Scientist: The target is human Armadillo repeat-containing protein 7: MAQKPKVDPHVGRLGYLQALVTEFQETQSQDAKEQVLANLANFAYDPSNYEYLRQLQVLDLFLDSLSEENETLVEFAIGGLCNLCPDRANKEHILHAGGVPLIINCLSSPNEETVLSAITTLMHLSPPGRSFLPELTATPVVQCMLRFSLSASARLRNLAQIFLEDFCSPRQVAEARSRQAHSALGIPLPRSVAPRQR

The starting design is an 80-residue minibinder: MSRYEKYKNVAQERFAKLIKFLASQFPNPEEDEERFDALLLEVLEEKRDEIENGLNLVAVLDEIHKRLAELRLEIEREAR

The two are predicted to dock like this:
């Protein structure tokens, strides 16, 4: 029962987080996996846990979970990464581990929370000095943002508009619009998990 | 919608779950939730001109995140 701060300052927190990681790895229950991953993602909000979570390799656990068929696990994993990615060491790990393609794949999710977390994470991975990551503003990503920018969901629409305004050049946007118009002239777009709202 | 209003909307949505989680760690969650919400809005107002002049969203989100974490520690100290 959480009747005071949930953290024994040093020993209790690491041990508790280790127990969560162990349970996630060992359980056969999808419900238990979901609850554990949500808890890990919650603790990832707190920068005081970043070093513990790195020590326990939770970044890799989240990255591996992005490929799960269980969309709830994907949502919690991308949410956890979104919470961890403000930290420089965590950003470097995500980039080195090949996380960008995995996060881009989350843009195809039918789950809006997954898409919002993915967009926000991509923005964090694009700070000044990382302009050499061309996949972050490749045509397919910009096309996703163009579609999202017309979404009925204000949350998705606003975030996508900021992405287009701040992370894309006018040329990249113009190229994406041109390719999108060509596809609409009778060539069906590839069917993926497309955004549900426009 | 102005650039500032888009940033405000995005930031409030981004941190809504975090604020509820942080407030839940203490005996008076409604009171603490109001403090976290007020801090988020304060940071946004402090940065209004910079946002309108091109400050990017990541910088704003990072500052809010940092300030929320600092307030959590302050509330923890107050709770004894």
């Amino acid at each position: 029962m959480a009747q005071k701060p949930k953290v024994d300052p040093h020993v209790g927190r690491l041990g508790y987080l280790q127990a969560l990681v162990t349970e996630f790895q060992e359980t056969q229950s999808q419900d238990a996996k979901e609850q554990v991953l949500a808890n890990l993602a919650n603790f990832a909000y707190d920068p005081s846990n970043y070093e513990y979570l790195r020590q326990l390799q939770v970044l890799d656990l989240f990255l591996d979970s992005l490929s799960e068929e269980n969309e709830t696990l994907v949502e919690f994993a991308i949410g956890g990464l979104c919470n961890l990615c403000p930290d420089r060491a965590n950003k470097e790990h995500i980039l080195h581990a090949g996380g960008v393609p995995l996060i881009i794949n989350c843009l195809s999710s039918p789950n809006e929370e997954t898409v919002l977390s993915a967009i926000t994470t991509l923005m964090h991975l694009s700070p000044p000095g990382r302009s050499f990551l061309p996949e972050l503003t490749a045509t397919p990503v910009v096309q996703c943002m163009l579609r999202f920018s017309l979404s009925a969901s204000a949350r998705l629409r606003n975030l996508a508009q900021i992405f287009l305004e701040d992370f894309c050049s006018p040329r990249q946007v113009a190229e994406a619009r041109s390719r999108q118009a060509h596809s609409a002239l009778g060539i069906p777009l590839p069917r993926s998990v497309a955004p549900r709202q426009r | 919608m102005s650039r500032y209003e888009k940033y405000k909307n995005v930031a409030q949505e981004r941190f809504a779950k975090l604020i509820k989680f942080l407030a839940s760690q203490f005996p008076n969650p409604e009171e603490d939730e109001e403090r976290f919400d007020a801090l988020l809005l304060e940071v946004l107002e402090e940065k209004r001109d910079e946002i309108e002049n091109g400050l990017n969203l990541v910088a704003v989100l990072d500052e809010i995140h940092k300030r929320l974490a600092e307030l959590r520690l302050e509330i923890e100290r107050e709770a004894r």

Where do they meet?

Colleague: Every structure and every effect on binding here is computed rather than measured. Binder helix 1 runs from the target's acidic Glu165 and Asp166, past its hydrophobic Ile162 and Leu159 and basic Arg155, to its Asn83, Tyr45 and Asn42. Binder helix 3 lies against target Met123 and His124 and extends to target Tyr45 and Asp46. Each mutant is made from, and compared with, the best design so far, the incumbent.

Scientist: Is binding enhanced by Val58Ala with His65Gln, both in helix 3?

Colleague: Yes, predicted binding is slightly enhanced, and this becomes the incumbent. Binder Ala58 keeps valine's contact with target His124 but loses Met123. Binder Gln65 retains histidine's hydrogen bond to the target's Tyr45 backbone, packs against that residue, and adds bonds to target Asn83 and Tyr50. An amide can both donate and accept hydrogen bonds, which may suit this spot, though the two swaps share the credit.

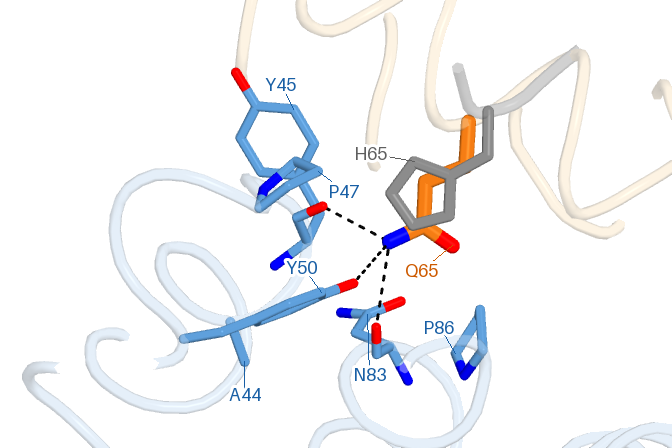
His65Gln near target Tyr45, Tyr50 and Asn83, with the old side chain gray, the new one orange and target residues blue. These views use one predicted model apiece and draw its polar contacts as dashes; only those that persist from model to model count as bonds in the text.

Scientist: Do Lys6Tyr and Arg14Leu in helix 1 make a better binder?

Colleague: No, a far worse one in the prediction, with no reliable bound arrangement. In the incumbent, binder Lys6 forms a salt bridge with target Glu165, bonds to Gln161 and rests on Ile162, while binder Arg14 bonds to target Asn83. Losing either long, positive side chain could be responsible.

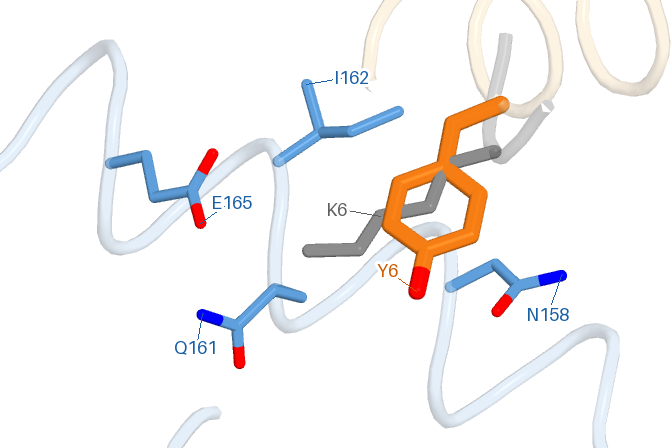
Lys6Tyr with target Asn158, Gln161, Ile162 and Glu165.

Scientist: Does the Arg3Lys mutant bind more tightly or more loosely than the incumbent?

Colleague: Neither; it is predicted to bind about as well, so arginine stays. At the start of helix 1, lysine makes the same salt bridge to target Asp166, suggesting that either positive group serves.

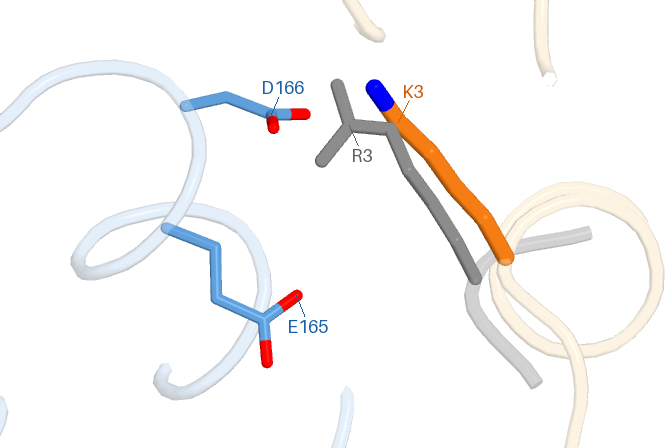
Arg3Lys beside target Glu165 and Asp166.

Scientist: Can Tyr7Lys, one turn along, out-bind the incumbent?

Colleague: No, its predicted binding falls far short. Binder Tyr7 lies against target Ile162 and hydrogen-bonds to Asp166, whereas the mutant cannot be placed with confidence. Despite the target acids nearby, a flexible, charged chain is probably a poor substitute for a ring over the hydrophobic isoleucine.

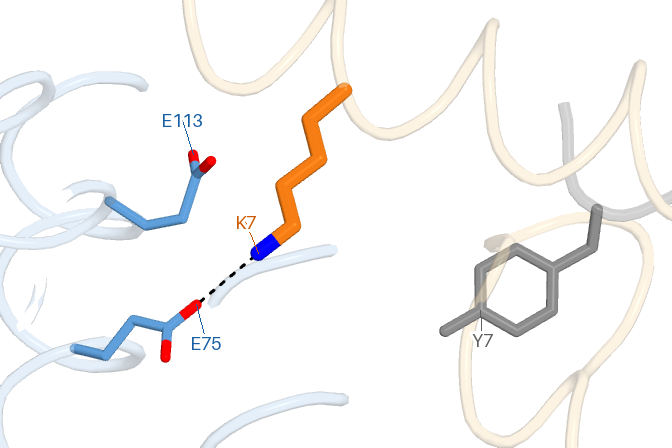
Tyr7Lys with target Glu75 and Glu113, the old binder laid onto the new pose.

Scientist: Do Asp62Tyr and Gln65Met in helix 3 enhance binding?

Colleague: No, computed binding is essentially unaltered, and neither is kept. Binder Tyr62 touches target Pro86, as aspartate does. Binder Met65 gives up glutamine's hydrogen bonds and packs against target Tyr45 and Asn83. Nonpolar contact may make up for the lost bonds, or the swaps may offset each other.

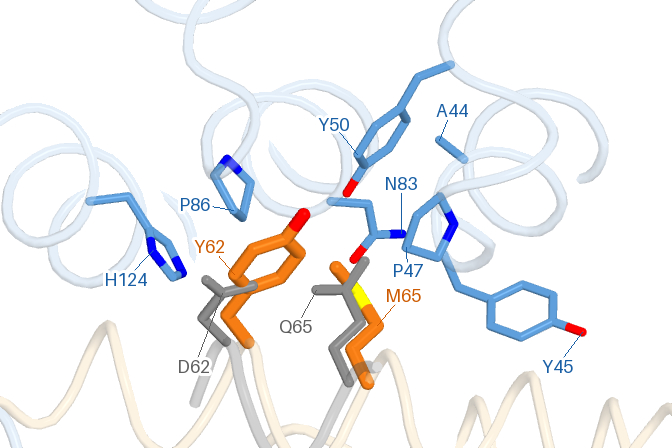
Gln65Met and Asp62Tyr among target Tyr45, Tyr50, Asn83, Pro86 and His124.

Scientist: Does Asp62Ala with Leu73Lys, in the same helix, make a better binder?

Colleague: Yes, it is predicted to, and both swaps enter the incumbent. Binder Ala62 still meets target Pro86. Binder Leu73 has no steady partner on the target, but lysine there forms a salt bridge with target Asp46 and a hydrogen bond to Ser48. That pairing is a plausible source of the gain, although removing the binder's acid at 62 may also help.

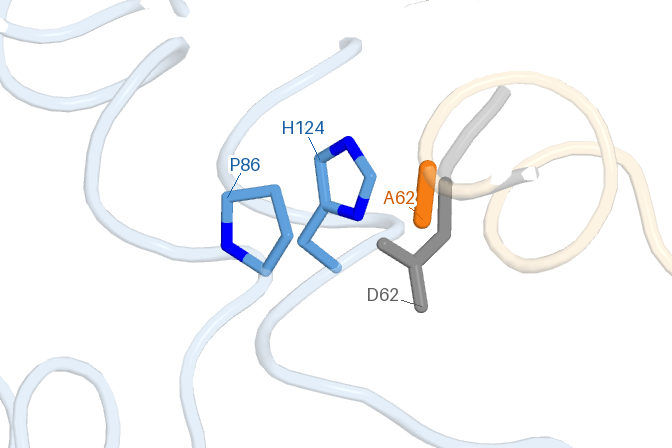
Asp62Ala beside target Pro86 and His124.

Scientist: With Asn56Ser in the loop before helix 3 and Arg72Phe within that helix, is binding tighter or looser?

Colleague: Neither; modelled binding is about the same, so the incumbent stands. Binder Asn56 rests against target Pro128 and Phe167, while the shorter serine only grazes Pro128. At binder position 72, arginine and phenylalanine alike just brush target Tyr45. These look like peripheral contacts.

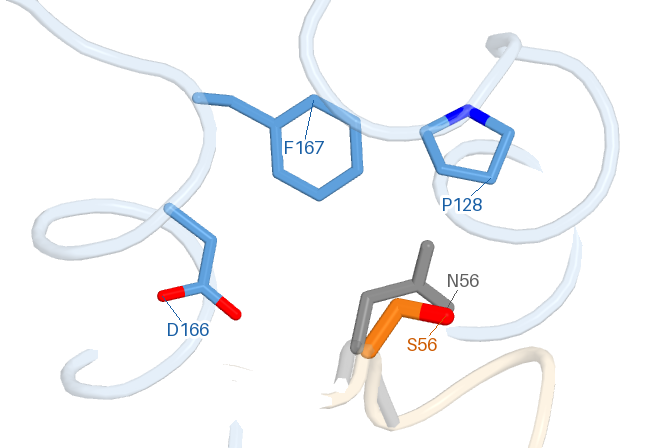
Asn56Ser near target Pro128, Asp166 and Phe167.

Scientist: Can Glu13Gly, in the middle of helix 1, out-bind the incumbent?

Colleague: Yes, by a slight predicted margin, and it is carried forward. Glutamate's packing and salt bridge with target Arg155 give way to a hydrogen bond from the binder's backbone. Binder Arg3, Lys6 and Asn9 gain contacts with target Glu165, Asn158 and Ala154, respectively, while binder Tyr7 loses its bond to target Asp166 and binder Lys17 its bridge to target Glu113. Glycine usually destabilizes a helix, but here the missing side chain may let it settle closer.

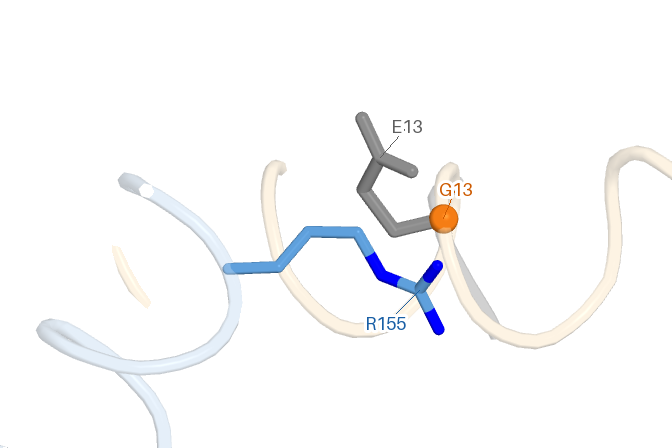
Glu13Gly beside target Arg155.

Scientist: Is binding enhanced by Arg3Glu with Leu22Phe, at opposite ends of helix 1?

Colleague: No, predicted binding is diminished. Binder Arg3 bridges to target Glu165 and Asp166, and glutamate puts a negative charge beside both. Binder Phe22 also makes only glancing contact with target Tyr45, where leucine packs against it. Charge repulsion is the likelier cause, but the swaps are not separated.

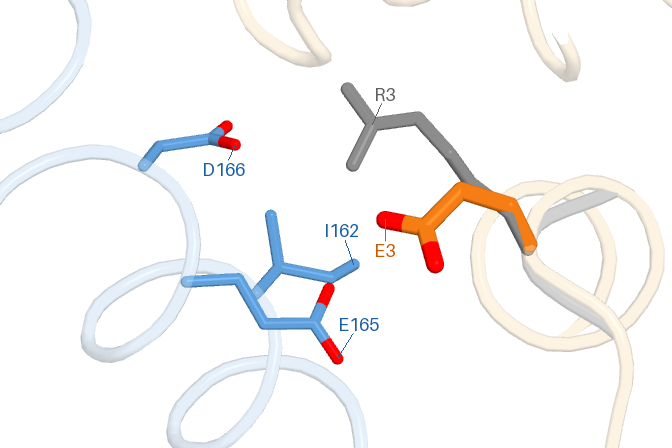
Arg3Glu with target Ile162, Glu165 and Asp166.

Scientist: Does Arg14Val alone make a better binder?

Colleague: No, a worse one, according to the prediction. Binder Arg14 reaches from helix 1 to hydrogen-bond with target Asn83. Valine is short and nonpolar, and merely skims target Thr120 and Arg155. The position seems to need reach and a hydrogen-bond donor, which also fits the earlier mutant carrying leucine there.

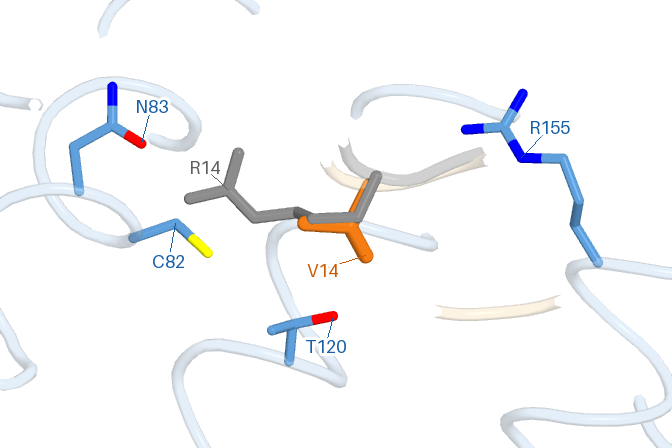
Arg14Val among target Cys82, Asn83, Thr120 and Arg155.

Scientist: Does Tyr7His with Lys73Arg bind more tightly or more loosely?

Colleague: Neither; it is expected to bind about as well, and is not adopted. Binder His7 has less contact with target Ile162 than tyrosine does. Binder Arg73 keeps the salt bridge to target Asp46 but loses the bond to Ser48. Histidine may be tolerated at 7, unlike lysine, because it is a mostly neutral ring.

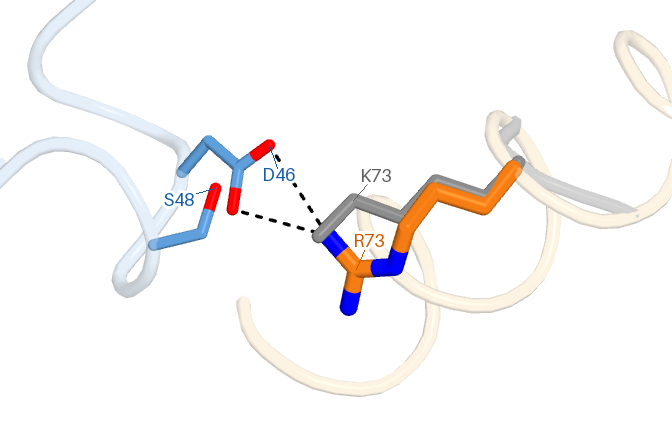
Lys73Arg beside target Asp46 and Ser48.

Scientist: Can Phe21Ile with Gln25Met, late in helix 1, out-bind the incumbent?

Colleague: No, it falls far short in the prediction, which finds no convincing way to seat it. In the incumbent, binder Phe21 lies against target Asn42, and binder Gln25 scarcely reaches target Lys4. Trading a flat ring for a branched chain may spoil the packing, though methionine cannot be cleared of blame.

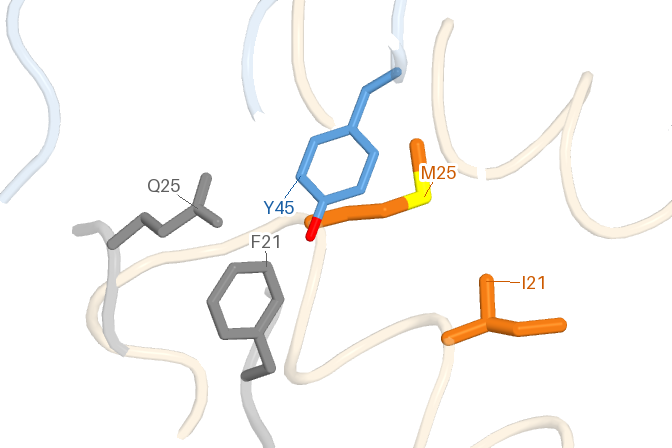
Gln25Met and Phe21Ile with target Tyr45, the old binder laid onto the new pose.

Scientist: Is binding enhanced by Asn9Asp in helix 1 with Leu57Val in helix 3?

Colleague: No, computed binding is slightly diminished. Binder Asp9 keeps the hydrogen bond to target Asn158 but loses asparagine's packing against Ala154 and Arg155. Binder Val57 retains target Ile162 and adds Met123. Contacts shift in both directions elsewhere, so the small loss has no clear single cause.

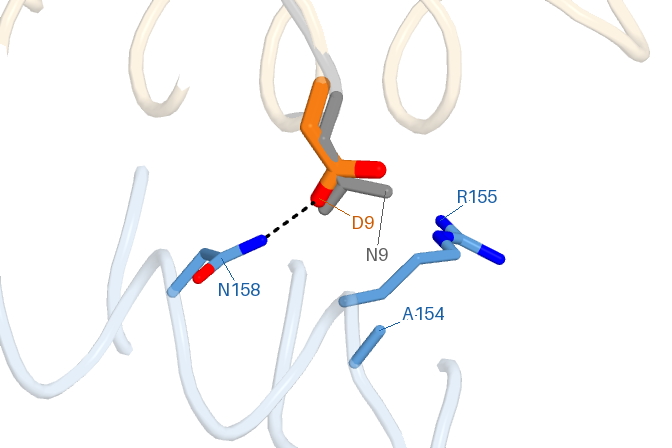
Asn9Asp beside target Ala154, Arg155 and Asn158.

Scientist: Does Asn56Ser, now paired with Leu68Ile in helix 3, make a better binder?

Colleague: No, it is predicted to be far worse, and its placement is uncertain. In the incumbent, binder Asn56 touches target Pro128, and binder Leu68 has no consistent target contact, so the contacts don't explain the drop. Because serine is tolerated in the earlier pair, suspicion falls on isoleucine, whose branching near the backbone could disturb the binder's own fold.

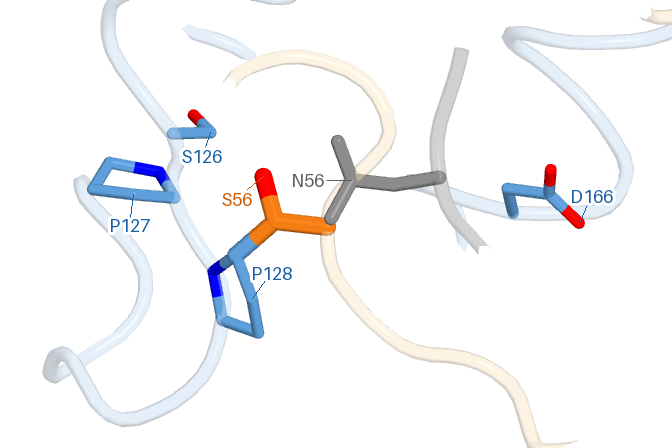
Asn56Ser with target Ser126, Pro127, Pro128 and Asp166.

Scientist: Is binding tighter or looser with Gly13Glu in helix 1 and Ala69Trp in helix 3?

Colleague: Looser, as modelled. Binder Glu13 regains its salt bridge to target Arg155. Binder Ala69 sits against target Tyr45 and Asp46, whereas tryptophan bonds to Asp46 and packs against it and Pro47. Meanwhile, binder Lys6 loses target Gln161, and binder Asn9 loses target Ala154 and Arg155. Added bulk at either position may shift helix 1, costing more than the new contacts return.

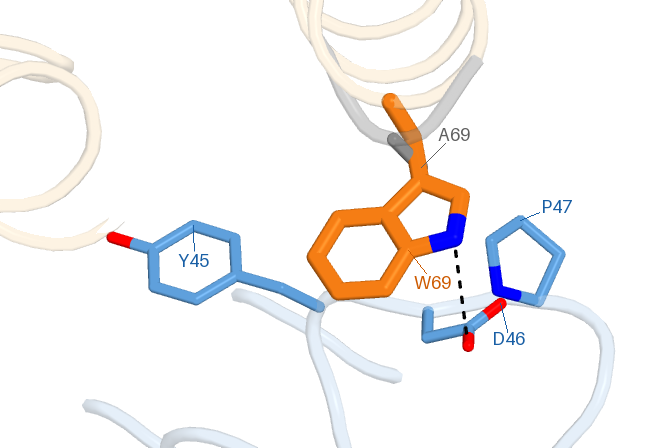
Ala69Trp beside target Tyr45, Asp46 and Pro47.

Scientist: Can Asn9Val with Gly13Asp out-bind the incumbent?

Colleague: No, the prediction is a tie, and the incumbent stays. Binder Val9 loses asparagine's packing and hydrogen bond, only brushing target Asn158, while binder Asp13 replaces glycine's backbone bond with packing and a salt bridge to target Arg155. The effects may cancel, and glycine is evidently not the only workable residue at 13.

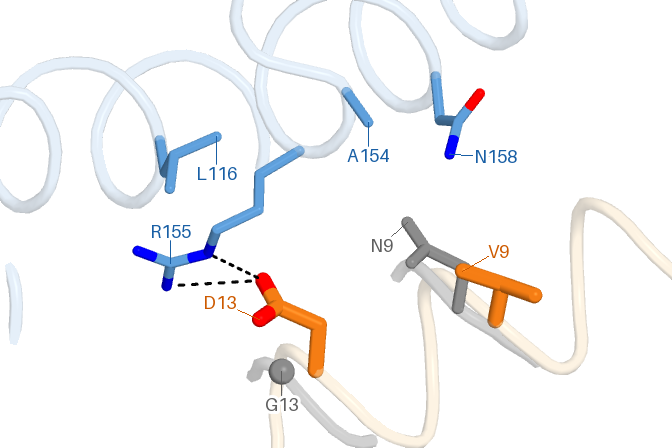
Asn9Val and Gly13Asp with target Leu116, Ala154, Arg155 and Asn158.

Scientist: Does Arg3His enhance binding?

Colleague: No, expected binding is essentially unaltered, so arginine remains. Histidine trades the salt bridges to target Glu165 and Asp166 for a hydrogen bond to Glu165, and binder Tyr7 regains its bond to target Asp166. A full positive charge at binder position 3 therefore seems optional.

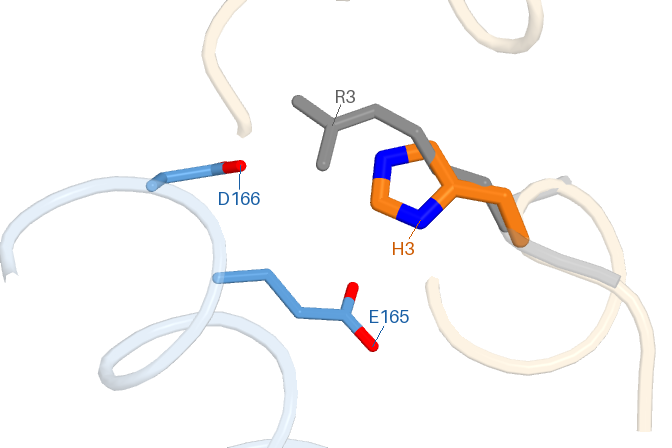
Arg3His beside target Glu165 and Asp166.

Scientist: Does Asn9Ser make a better binder?

Colleague: No, it is no different in the prediction, and is not kept. Serine preserves the hydrogen bond to target Asn158 without asparagine's packing against target Ala154 and Arg155. That packing probably matters little in itself, which cautions against blaming it for the earlier losses.

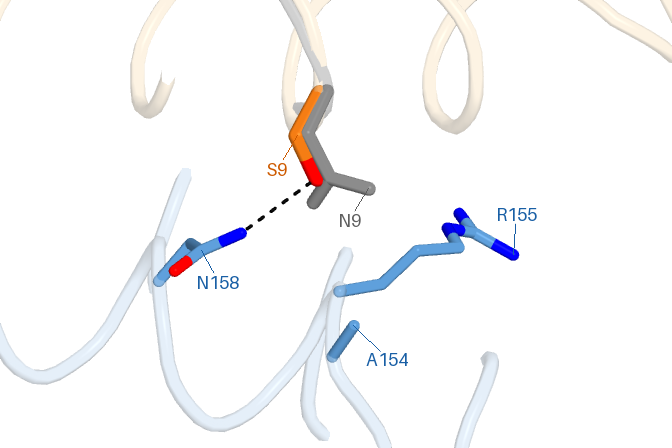
Asn9Ser near target Ala154, Arg155 and Asn158.

Scientist: Does Leu57Ile bind more tightly or more loosely?

Colleague: Neither; its computed binding about matches the incumbent's, and leucine stays. Isoleucine keeps the contact with target Ile162 and adds Met123. This hydrophobic patch appears to accept either shape, with no evident reward for the extra contact.

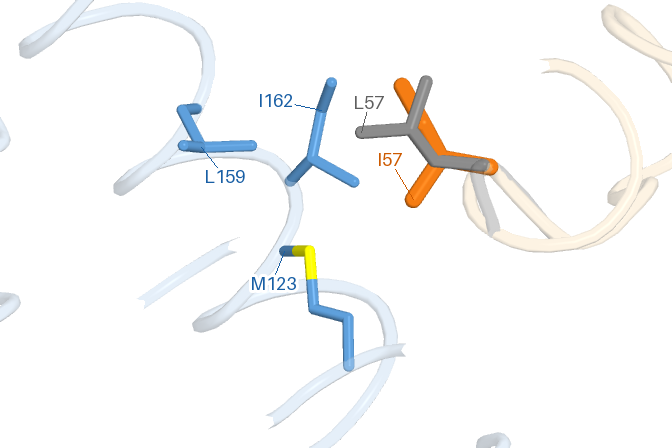
Leu57Ile among target Met123, Leu159 and Ile162.

Scientist: Which design is best overall?

Colleague: The one carrying Glu13Gly, Val58Ala, Asp62Ala, His65Gln and Leu73Lys. It is predicted to bind far better than the start, with a confidently modelled interface. Its sequence is: MSRYEKYKNVAQGRFAKLIKFLASQFPNPEEDEERFDALLLEVLEEKRDEIENGLNLAAVLAEIQKRLAELRKEIEREAR

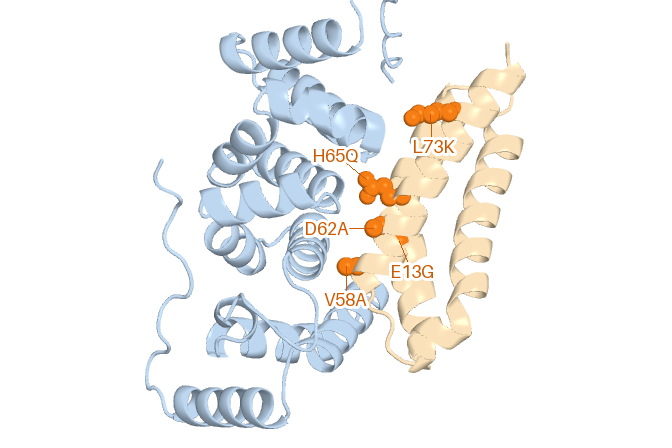
The final complex, with the target pale blue, the binder pale orange and side chains that differ from the start as orange spheres.

Scientist: What does this target want from a binder?

Colleague: On binder helix 1, the predictions favor a ring at 7 over target Ile162 and a long hydrogen-bond donor at 14 reaching target Asn83. Paired swaps also argue for keeping binder Lys6 near target Glu165 and binder Phe21 against target Asn42. Binder position 3 accepts arginine, lysine or histidine beside the target's acids, and 9 accepts asparagine or serine for bonding to target Asn158. At binder position 13, facing target Arg155, glycine has a slight edge over glutamate.

On binder helix 3, they favor an aliphatic side chain at 57 against target Ile162, alanines at 58, 62 and 69, glutamine at 65 among target Tyr45, Tyr50 and Asn83, and a positive charge at 73 facing target Asp46. Most of that rests on paired swaps, and tyrosine at 62 with methionine at 65 is tolerated.

The clearest things to avoid in the binder are lysine at 7 and a short nonpolar residue at 14. With less certainty, the predictions also disfavor an acid at 3, tryptophan at 69, and isoleucine at 21 or 68.